# Which substitutions suit a minibinder for the SPINDLY protein of Candidatus Altarchaeales?

The target is the UDP-N-acetylglucosamine--peptide N-acetylglucosaminyltransferase SPINDLY from Candidatus Altarchaeales; the stretch used here may be only one domain of it. The binder is a 94-residue helical minibinder.

Target sequence: MEEANIDKIEDLLNTKKFFEAFEMIDNILKENGDEKDDIVEILEASGENFISEEDNESAEKVFKKEILIEPVNGYFNLGLVYIDMNRNDDAIGNFKKSTDYGNNSADIYKFIGMAYMNKEDYDNAIIHLNKSVSIEENFENNHYLGLSYLGKENYDGAIKFFNRACDIKENYETLHYLGLAHLGKENYDEAINFFTKSLNRNTDFADAYYYRGMAYYAIENEIEAIKDYKKACDLNNEYLDLPYECY

Starting binder sequence: MNAFREYMAFLFSEEGAKQVERTQGLSPDFTARFLALKERLEAWFERNPGAGRREAAAFIERALDDAGVDDPRERDAARKLLRRAWRSRAGARR

Structure prediction before any mutation:
Amino acid sequence: MEEANIDKIEDLLNTKKFFEAFEMIDNILKENGDEKDDIVEILEASGENFISEEDNESAEKVFKKEILIEPVNGYFNLGLVYIDMNRNDDAIGNFKKSTDYGNNSADIYKFIGMAYMNKEDYDNAIIHLNKSVSIEENFENNHYLGLSYLGKENYDGAIKFFNRACDIKENYETLHYLGLAHLGKENYDEAINFFTKSLNRNTDFADAYYYRGMAYYAIENEIEAIKDYKKACDLNNEYLDLPYECY
Amino acid sequence: MNAFREYMAFLFSEEGAKQVERTQGLSPDFTARFLALKERLEAWFERNPGAGRREAAAFIERALDDAGVDDPRERDAARKLLRRAWRSRAGARR
């Protein structure tokens, strides 16, 4: 009876008969509010399945229905879909509505910050990422703070937060960004050191070779600069557009 | 980057479980318990590739019982995370 209705709705969702599925959901919830949790579960499962199939439009429809039933979850899930669609203003709007309904997790503020970063609005990114850290400090929110400060060309701020991220989990991309921040300060020896640490963790990271080559060139170590430029070119053809240093 | 996949990976990690433990005021052994349950769920998943939503839900409840997760708040937090983990793996299997 109840399980037969749930199975039918799940089948309708899986076959994208959304109007029929949503009408059944509405009728069931009018008659029996006790099935709310089961309905939310199958909506989330359906939306997650559409995401795994890269069908963001179907996921959007399903999570919009979830909003009407469980707005905290629905707004959060729809916000994630909009980030994946590169619709950052829509994502921010949905995340903020989820917070209005009581979502106070470090995750939601991290994703708001990420959406602002995608818009290159680094001031607002930093505001929300700091809120995320105040709730629960972790690798990701420190890493994104570092990126936001780097985007503002505030290299001291970038170094501070990338170091905090590395203290939690050493990551070759974070080490590379530390190298970039030191390069921006014209601290070429420190930049070389961090690019080298990044390459020790990922020997095929073409960007790290390229920027270490730039740091070597800046300190007039042309032999090592040429070696690094050549390695970057060997790993990624896009570096072939550089001046004669790559040959 | 896939924000949804990144969020799922965080949720199921030790870091994600520690966040839930701290922000919800759960017992200090919650994270270790969840990770053990997640491993058990993953092993069950390998043995039961055709299992559906009802079978997974029944297994999760039995696993929570076996692990002695009796506190309603801890049980609810663990259940939600384990159900999301199952759905993520089931979707990948198609």

Every structure and every outcome below was computed, not measured in a laboratory.

The site on the target is mostly helical and has two characters. One part is greasy, with Ile51, Phe63, Phe76, Leu80, Val81, Ile83 and Phe111. Around it lies a good deal of negative charge, including Glu3, Asp7, Glu10, Glu41, Glu44, Glu48, Asp84, Asp107 and Glu136. In the starting model, binder helix 1 covered the greasy part with Phe4 and Tyr7, while arginines on helices 2, 4 and 5 faced the acids. Each candidate below was built on the reference, meaning the best design up to that point.

## Ala57His

Residue 57 is on binder helix 4. The original alanine made no steady contact with the target.

Per the model, binding after Ala57His moved upward relative to the starting design, so this candidate became the reference. His57 formed a hydrogen bond to target Glu41. The likely reason is polarity: histidine can hydrogen-bond to an acid, and alanine's methyl group cannot.

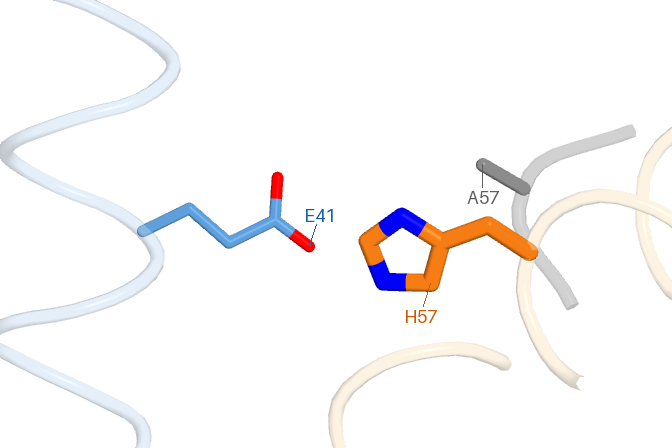
Close-up of Ala57His near target Glu41, with the old side chain in gray, the new one in orange and the target residue in blue. Each close-up shows one of several predicted models, with close polar atoms joined by dashes; some don't hold up in repeat predictions, and the text doesn't count them.

## Gln19Arg

Gln19 sits on binder helix 2. In the reference it hydrogen-bonded to target Asp107 and Asn138 and packed against Glu136.

The consequence of Gln19Arg for complex formation with the target was a predicted loss, and the reference stayed as it was. The model gave no placement of the arginine that could be trusted. Charge alone would have suggested that arginine could suit this acidic spot, so the contacts leave the result unexplained.

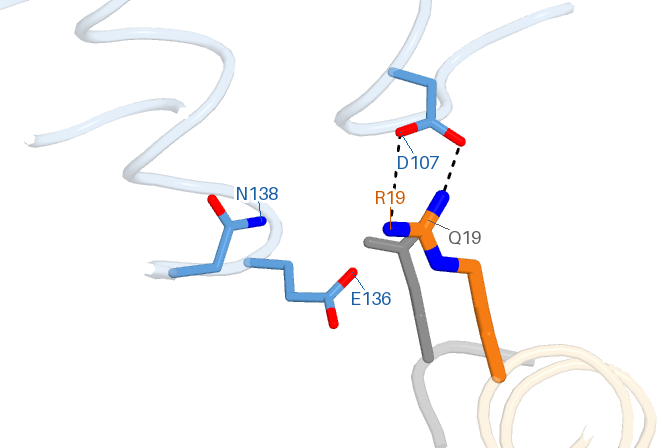
Close-up of Gln19Arg with target residues Asp107, Glu136 and Asn138.

## Glu6Asp + Arg53Phe + Arg87Pro + Arg94Trp

These four substitutions were spread over helix 1, helix 4, helix 5 and the C-terminal tail. Glu6 only grazed target Tyr144. Arg53 formed salt bridges with Asp7 and Glu10 and packed on Ile42. Arg87 bridged Glu41 and Glu48 and packed on Ala45, while Arg94 made slight contact with Asn49 and Glu53.

Basically, the set pushed predicted binding downward, and it was not carried forward. No reliable pose came out, so the new contacts are unknown. One plausible factor is the loss of positive charge opposite the target's acids, but the four changes cannot be separated.

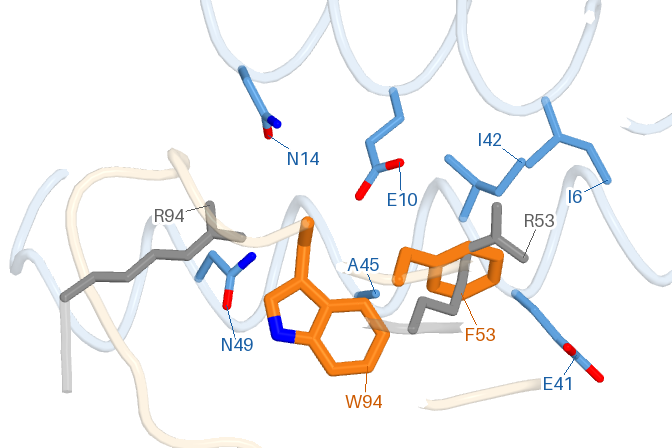
Close-up of Arg53Phe and Arg94Trp, with target residues including Glu10, Ile42 and Asn49.

## Arg84Leu

Arg84, on helix 5, formed a salt bridge with target Glu48 in the reference.

For variant Arg84Leu, predicted target affinity versus the reference was far higher, and it became the new reference. Leu84 itself made only slight contact with Glu48. Elsewhere, Phe4 picked up packing on Val81, and Tyr7 gained a hydrogen bond to Asp107. Giving up a salt bridge would not normally be expected to help, and the listed contacts do not account for a gain of this size.

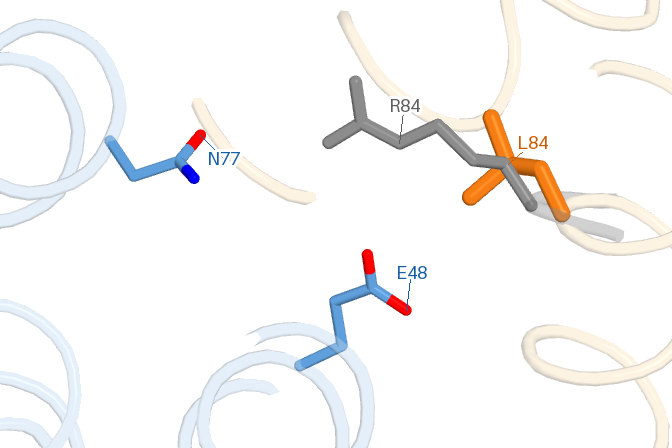
Close-up of Arg84Leu with target residues Glu48 and Asn77.

## Arg22Met

Arg22 is on helix 2, where it formed a salt bridge with target Glu136.

Per the model, binding after Arg22Met moved sharply downward relative to the reference, which was kept. Met22 hardly touched Glu136, although Arg83 now packed on Glu41. The likely reason is charge: methionine is flexible and fairly long, but it cannot pair with an acid.

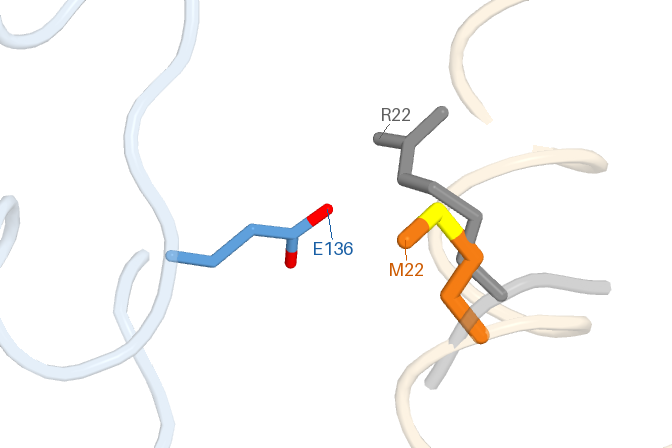
Close-up of Arg22Met at target Glu136.

## Asn2Ser + Arg54Met + Arg83His + Arg87Trp

Asn2, near the N-terminus, made slight contact with target Ile51 and Asp84. Arg54 on helix 4 packed on Glu3 and bridged both Glu3 and Asp7. On helix 5, Arg83 bridged Glu41, while Arg87 bridged Glu41 and Glu48 and packed on Ala45.

The consequence of this set for complex formation was a large predicted loss, so the reference did not change. The model was not confident of where the new side chains went. Replacing three arginines that faced acids probably weakened the charge pairing, though no single substitution can be blamed.

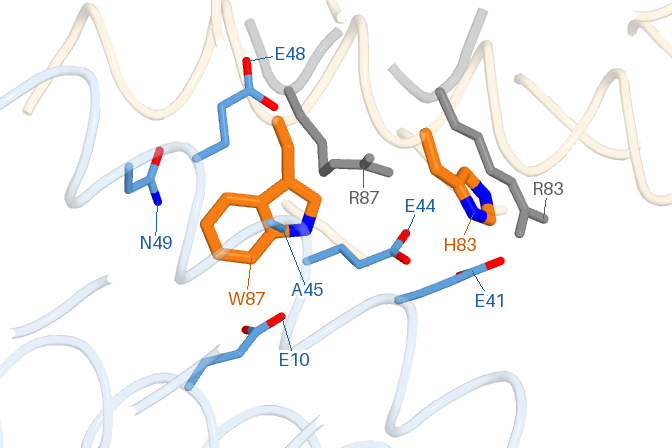
Close-up of Arg87Trp and Arg83His, with target residues including Glu41, Glu44 and Glu48.

## Phe4Tyr

Phe4, on helix 1, packed on target Glu48, Ile51, Phe63, Asn77, Leu80 and Val81, and its backbone hydrogen-bonded to Asp84.

Basically, Phe4Tyr pushed predicted binding downward, and the phenylalanine stayed. Tyr4 kept most of the packing and the backbone hydrogen bond but lost Val81. Further off, Arg87 lost its salt bridge to Glu41 and packed on Glu44 instead. A likely reason is that tyrosine brings a polar hydroxyl into a largely greasy pocket.

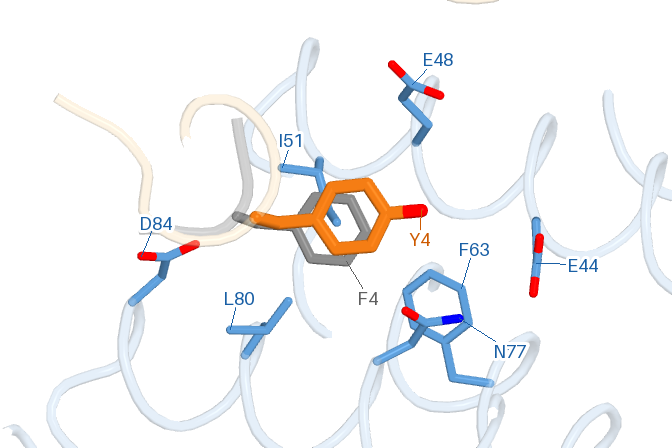
Close-up of Phe4Tyr, with target residues including Ile51, Phe63, Leu80 and Asp84.

## Arg87Val

This candidate changed Arg87 of helix 5 alone. In the reference it bridged target Glu41 and Glu48 and packed on Ala45.

For variant Arg87Val, predicted target affinity versus the reference was lower, and the substitution was dropped. Val87 still packed on Glu41, Glu44 and Ala45, but both salt bridges were gone. There were shifts elsewhere too: Arg53 gained a salt bridge with Asp38 and lost the one with Glu10, and Arg83 lost its bridge to Glu41. Valine's lack of charge is the likely reason.

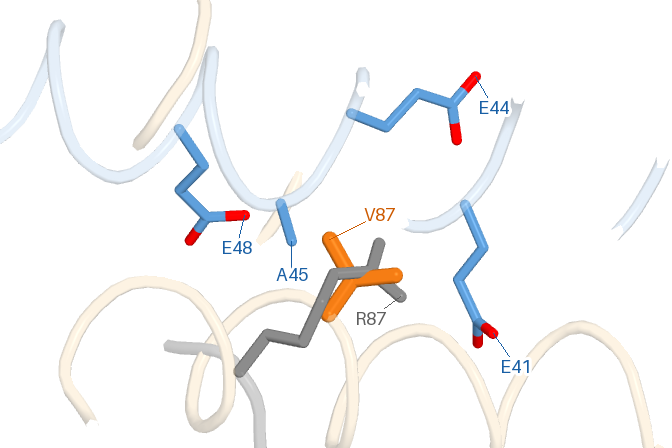
Close-up of Arg87Val with target residues Glu41, Glu44, Ala45 and Glu48.

## Tyr7Ser

Tyr7, one helical turn after Phe4 on helix 1, packed on target Phe76, Leu80, Asp107 and Phe111 and hydrogen-bonded to Asp107.

Per the model, binding after Tyr7Ser moved far downward relative to the reference, which was retained. No dependable pose was produced. Serine is small and has no aromatic ring, so it probably could not fill the space that tyrosine had occupied.

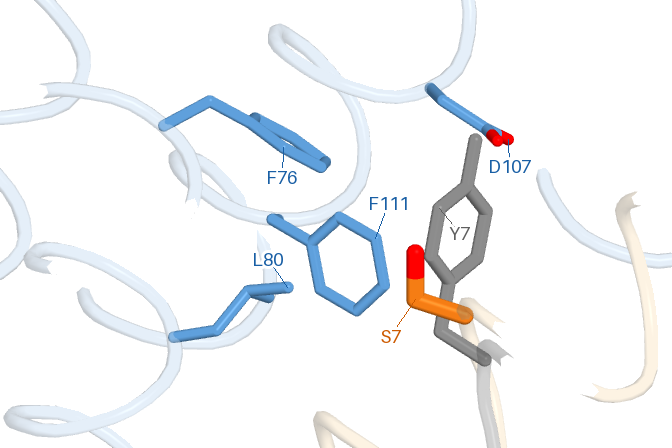
Close-up of Tyr7Ser with target residues Phe76, Leu80, Asp107 and Phe111.

## Arg94Gln

Arg94 is the last residue of the binder, in the C-terminal tail. It made only slight contact with target Asn14 and Asn49.

The consequence of Arg94Gln for complex formation was, by prediction, about nil, and the reference was left alone. Gln94 had no steady contact with the target. Since the arginine had been doing little there, little was probably lost.

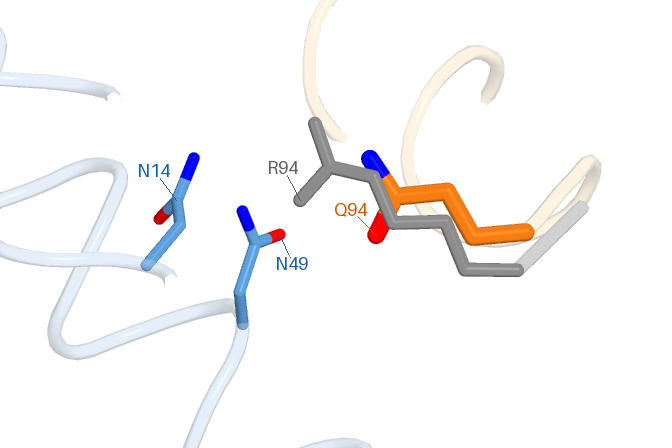
Close-up of Arg94Gln with target residues Asn14 and Asn49.

## Asn2Ser + Arg5Trp + Met8Arg + Ser88His

Three of these substitutions were at or near helix 1, and one was on helix 5. Asn2 lightly touched target Ile51 and Asp84. Arg5 packed on Ile51, Met8 made slight contact with Glu48, Asn77 and Leu80, and Ser88 had no steady contact.

Basically, the set pushed predicted binding upward and became the reference. Ser2 hydrogen-bonded to Asp84, and Trp5 packed on Glu48, Ile51 and Ser52. Arg8 formed a salt bridge with Glu48 and a hydrogen bond to Asn77, while His88 still touched nothing steadily. Arg94 also gained a hydrogen bond to Asn49, whereas Phe4 lost Val81 and Arg54 lost its bridge to Glu3. The new charge pairing at position 8 may have contributed, but the set does not show which change mattered.

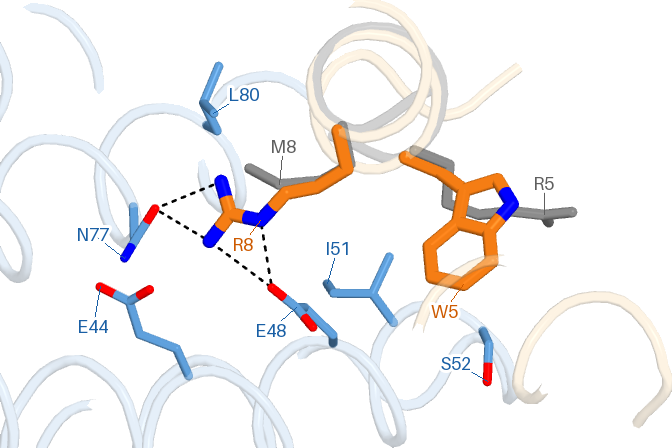
Close-up of Met8Arg and Arg5Trp, with target residues including Glu48, Ile51, Ser52 and Asn77.

## Ser2Phe + Arg22Asn + Arg54Leu + Arg94Tyr

In the reference, Ser2 hydrogen-bonded to target Asp84, Arg22 bridged Glu136, Arg54 bridged Asp7 and Arg94 hydrogen-bonded to Asn49.

For this four-way variant, predicted target affinity versus the reference was far lower, and none of it was kept. Phe2 and Asn22 only brushed Asp84 and Glu136. Leu54 packed on Glu3 and Tyr94 on Asn49, and Ala3 gained packing on Ile83. The loss of two salt bridges is the likeliest reason, although the individual shares are unknown.

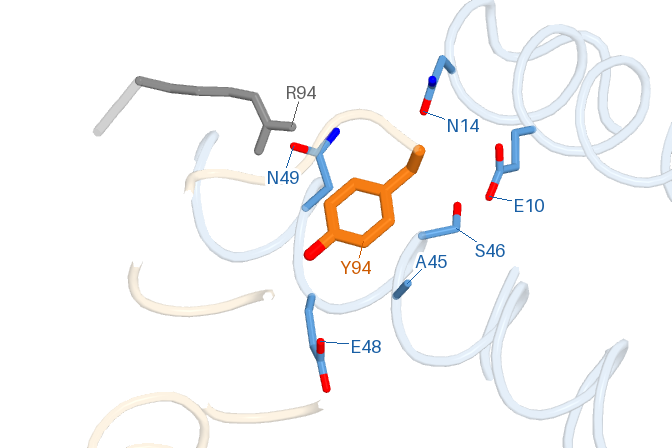
Close-up of Arg94Tyr, with the old binder laid onto the new pose and target residues including Asn14, Glu48 and Asn49.

## Phe4Met + Arg8Glu + Phe10Met + Arg22Tyr

Phe4 packed on target Glu48, Ile51, Phe63, Asn77 and Leu80, with a backbone hydrogen bond to Asp84. Arg8 packed on and bridged Glu48 and hydrogen-bonded to Asn77. Phe10 lightly touched Asp107, and Arg22 bridged Glu136.

Per the model, binding after this set moved far downward relative to the reference, which stood. Met4 kept the side-chain packing but not the backbone hydrogen bond. Glu8 sat close to Glu48, Met10 was as marginal as Phe10, and Tyr22 had no steady contact. Like charges facing each other at position 8 probably hurt, but the other changes may have as well.

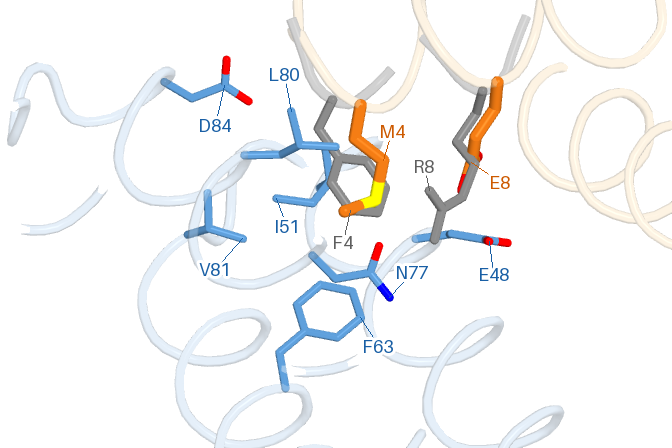
Close-up of Phe4Met and Arg8Glu, with target residues including Glu48, Phe63, Asn77 and Asp84.

## Phe4Leu

This candidate changed position 4 alone. The reference Phe4 made the same contacts as in the previous comparison.

The consequence of Phe4Leu for complex formation was predicted to be roughly no difference, so the reference kept its phenylalanine. Leu4 still packed on target Glu48, Phe63, Asn77 and Leu80, but it lost Ile51 and the backbone hydrogen bond to Asp84. Ala3 gained packing on Ile83. Leucine is also greasy, which may be why it was tolerated here.

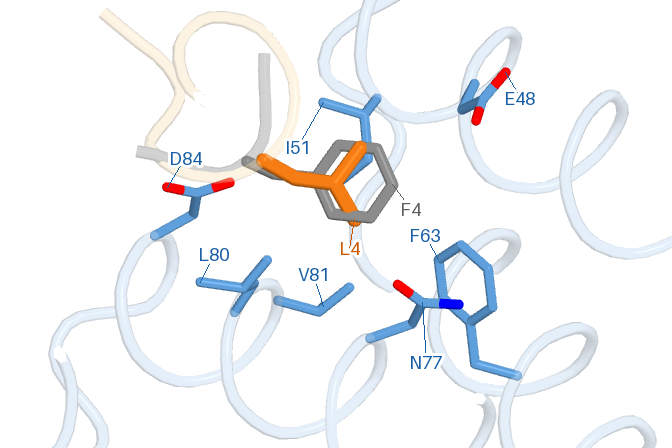
Close-up of Phe4Leu in the design with Ala3, with target residues including Glu48, Phe63, Leu80 and Asp84.

## Met1Gln + Ala3Leu + Phe10Trp

All three positions are at or near helix 1. Met1 made slight contact with target Asp84, Ala3 hydrogen-bonded to Asp84 through its backbone, and Phe10 lightly touched Asp107.

Basically, this set pushed predicted binding upward and became the reference. Leu3 kept the backbone hydrogen bond and packed on Leu80, Ile83, Phe111 and Met114. Gln1 had no steady contact, and Trp10 remained marginal. Phe4 also regained Val81. The larger greasy side chain at position 3 is the most plausible contributor, though the three were not tested apart.

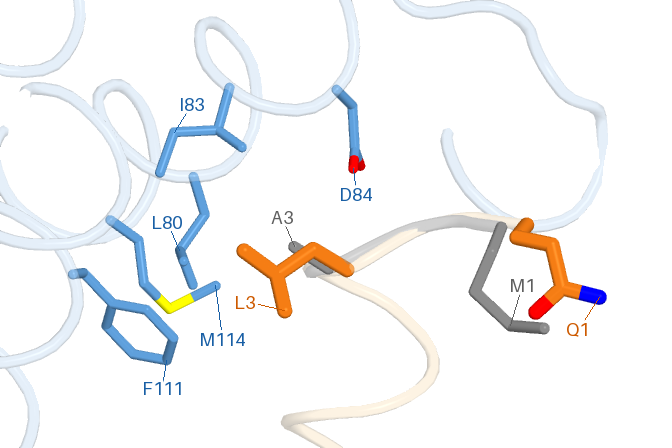
Close-up of Ala3Leu and Met1Gln, with target residues including Leu80, Ile83, Asp84 and Phe111.

## Gly91Ala

Gly91 lies near the end of helix 5, where it lightly touched target Asn49 and Ser52.

For variant Gly91Ala, predicted target affinity versus the reference was higher, and it became the new reference. Ala91 packed on Asn49, and its backbone hydrogen-bonded to Ser52. Arg87 gained packing on Glu41 and Arg94 on Asn49, while Trp5 and Arg8 no longer packed on Glu48. Alanine favors a helix more than glycine does, which may have helped.

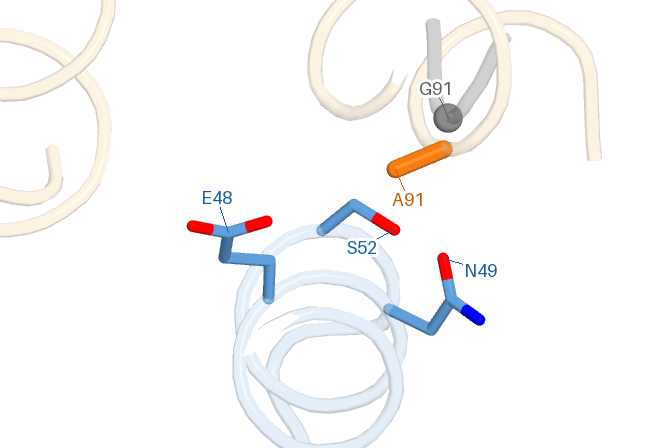
Close-up of Gly91Ala with target residues Glu48, Asn49 and Ser52.

## Phe4Leu, with Leu3 and Ala91 in place

The same substitution was modelled again on the changed background. Phe4 now packed on target Glu48, Ile51, Phe63, Asn77, Leu80 and Val81, with its backbone hydrogen-bonded to Asp84.

Per the model, binding after Phe4Leu moved far downward this time, and the reference was unchanged. Leu4 kept only Ile51, Phe63 and Leu80, and Arg87 lost its salt bridge to Glu48. Leucine is smaller than phenylalanine and has no ring, so it may fill this pocket less well. Why the cost was so much greater than before is not settled by the contacts.

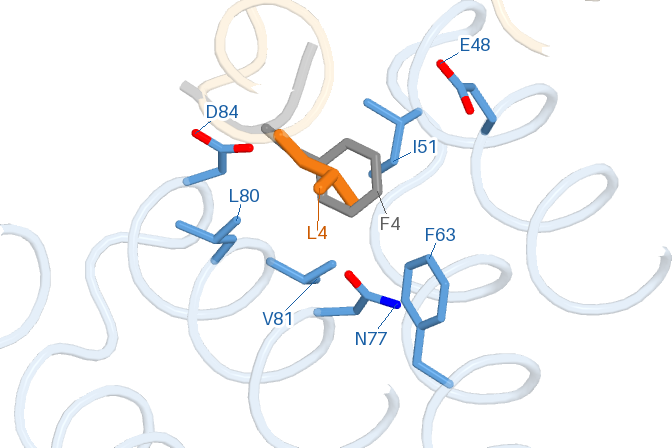
Close-up of Phe4Leu in the design with Leu3 and Ala91, with target residues including Glu48, Asn77, Val81 and Asp84.

## The best design and what this target wants

The best design overall was the Gly91Ala candidate, with all the substitutions carried forward before it. It was predicted to bind far better than the starting design, and its modelled interface was confident. Whether it binds in reality is unknown.

Final binder sequence: QSLFWEYRAWLFSEEGAKQVERTQGLSPDFTARFLALKERLEAWFERNPGAGRREAHAFIERALDDAGVDDPRERDAARKLLRLAWRHRAAARR

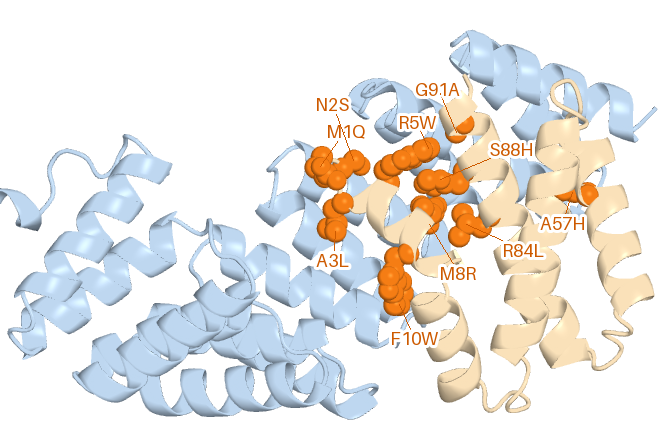
The whole final complex, with the target in pale blue, the binder in pale orange and the side chains that differ from the start shown as orange spheres.

The predictions favor a greasy, partly aromatic face on helix 1. Position 4 was best as phenylalanine: tyrosine was predicted to be worse, and leucine ranged from neutral to far worse depending on the background. Position 7 favored tyrosine, which combines a ring with a hydrogen bond to Asp107, although serine was the only alternative tried. Leucine at position 3 looks useful against Leu80, Ile83, Phe111 and Met114, but it arrived together with other changes.

Around that face, the predictions favor positive charge where it meets an acid. Arg22 opposite Glu136 and Arg87 opposite Glu41 and Glu48 have the clearest support, because replacing either one alone was predicted to cost binding. Arg53 and Arg54 probably matter in the same way, but they were changed only within groups. At position 8, arginine came in with a set that improved the prediction and glutamate with one that worsened it, which fits the charge of Glu48 without proving the point.

Arginine is not a universal answer, however. Leucine was strongly preferred over it at position 84, and glutamine was preferred over it at position 19. Smaller adjustments also counted: histidine at 57 to reach Glu41, and alanine rather than glycine at 91. Position 94 tolerated glutamine when little depended on it. What to avoid, on these predictions, is a small side chain at position 7, an uncharged one at 22 or 87, and probably a negative one facing Glu48.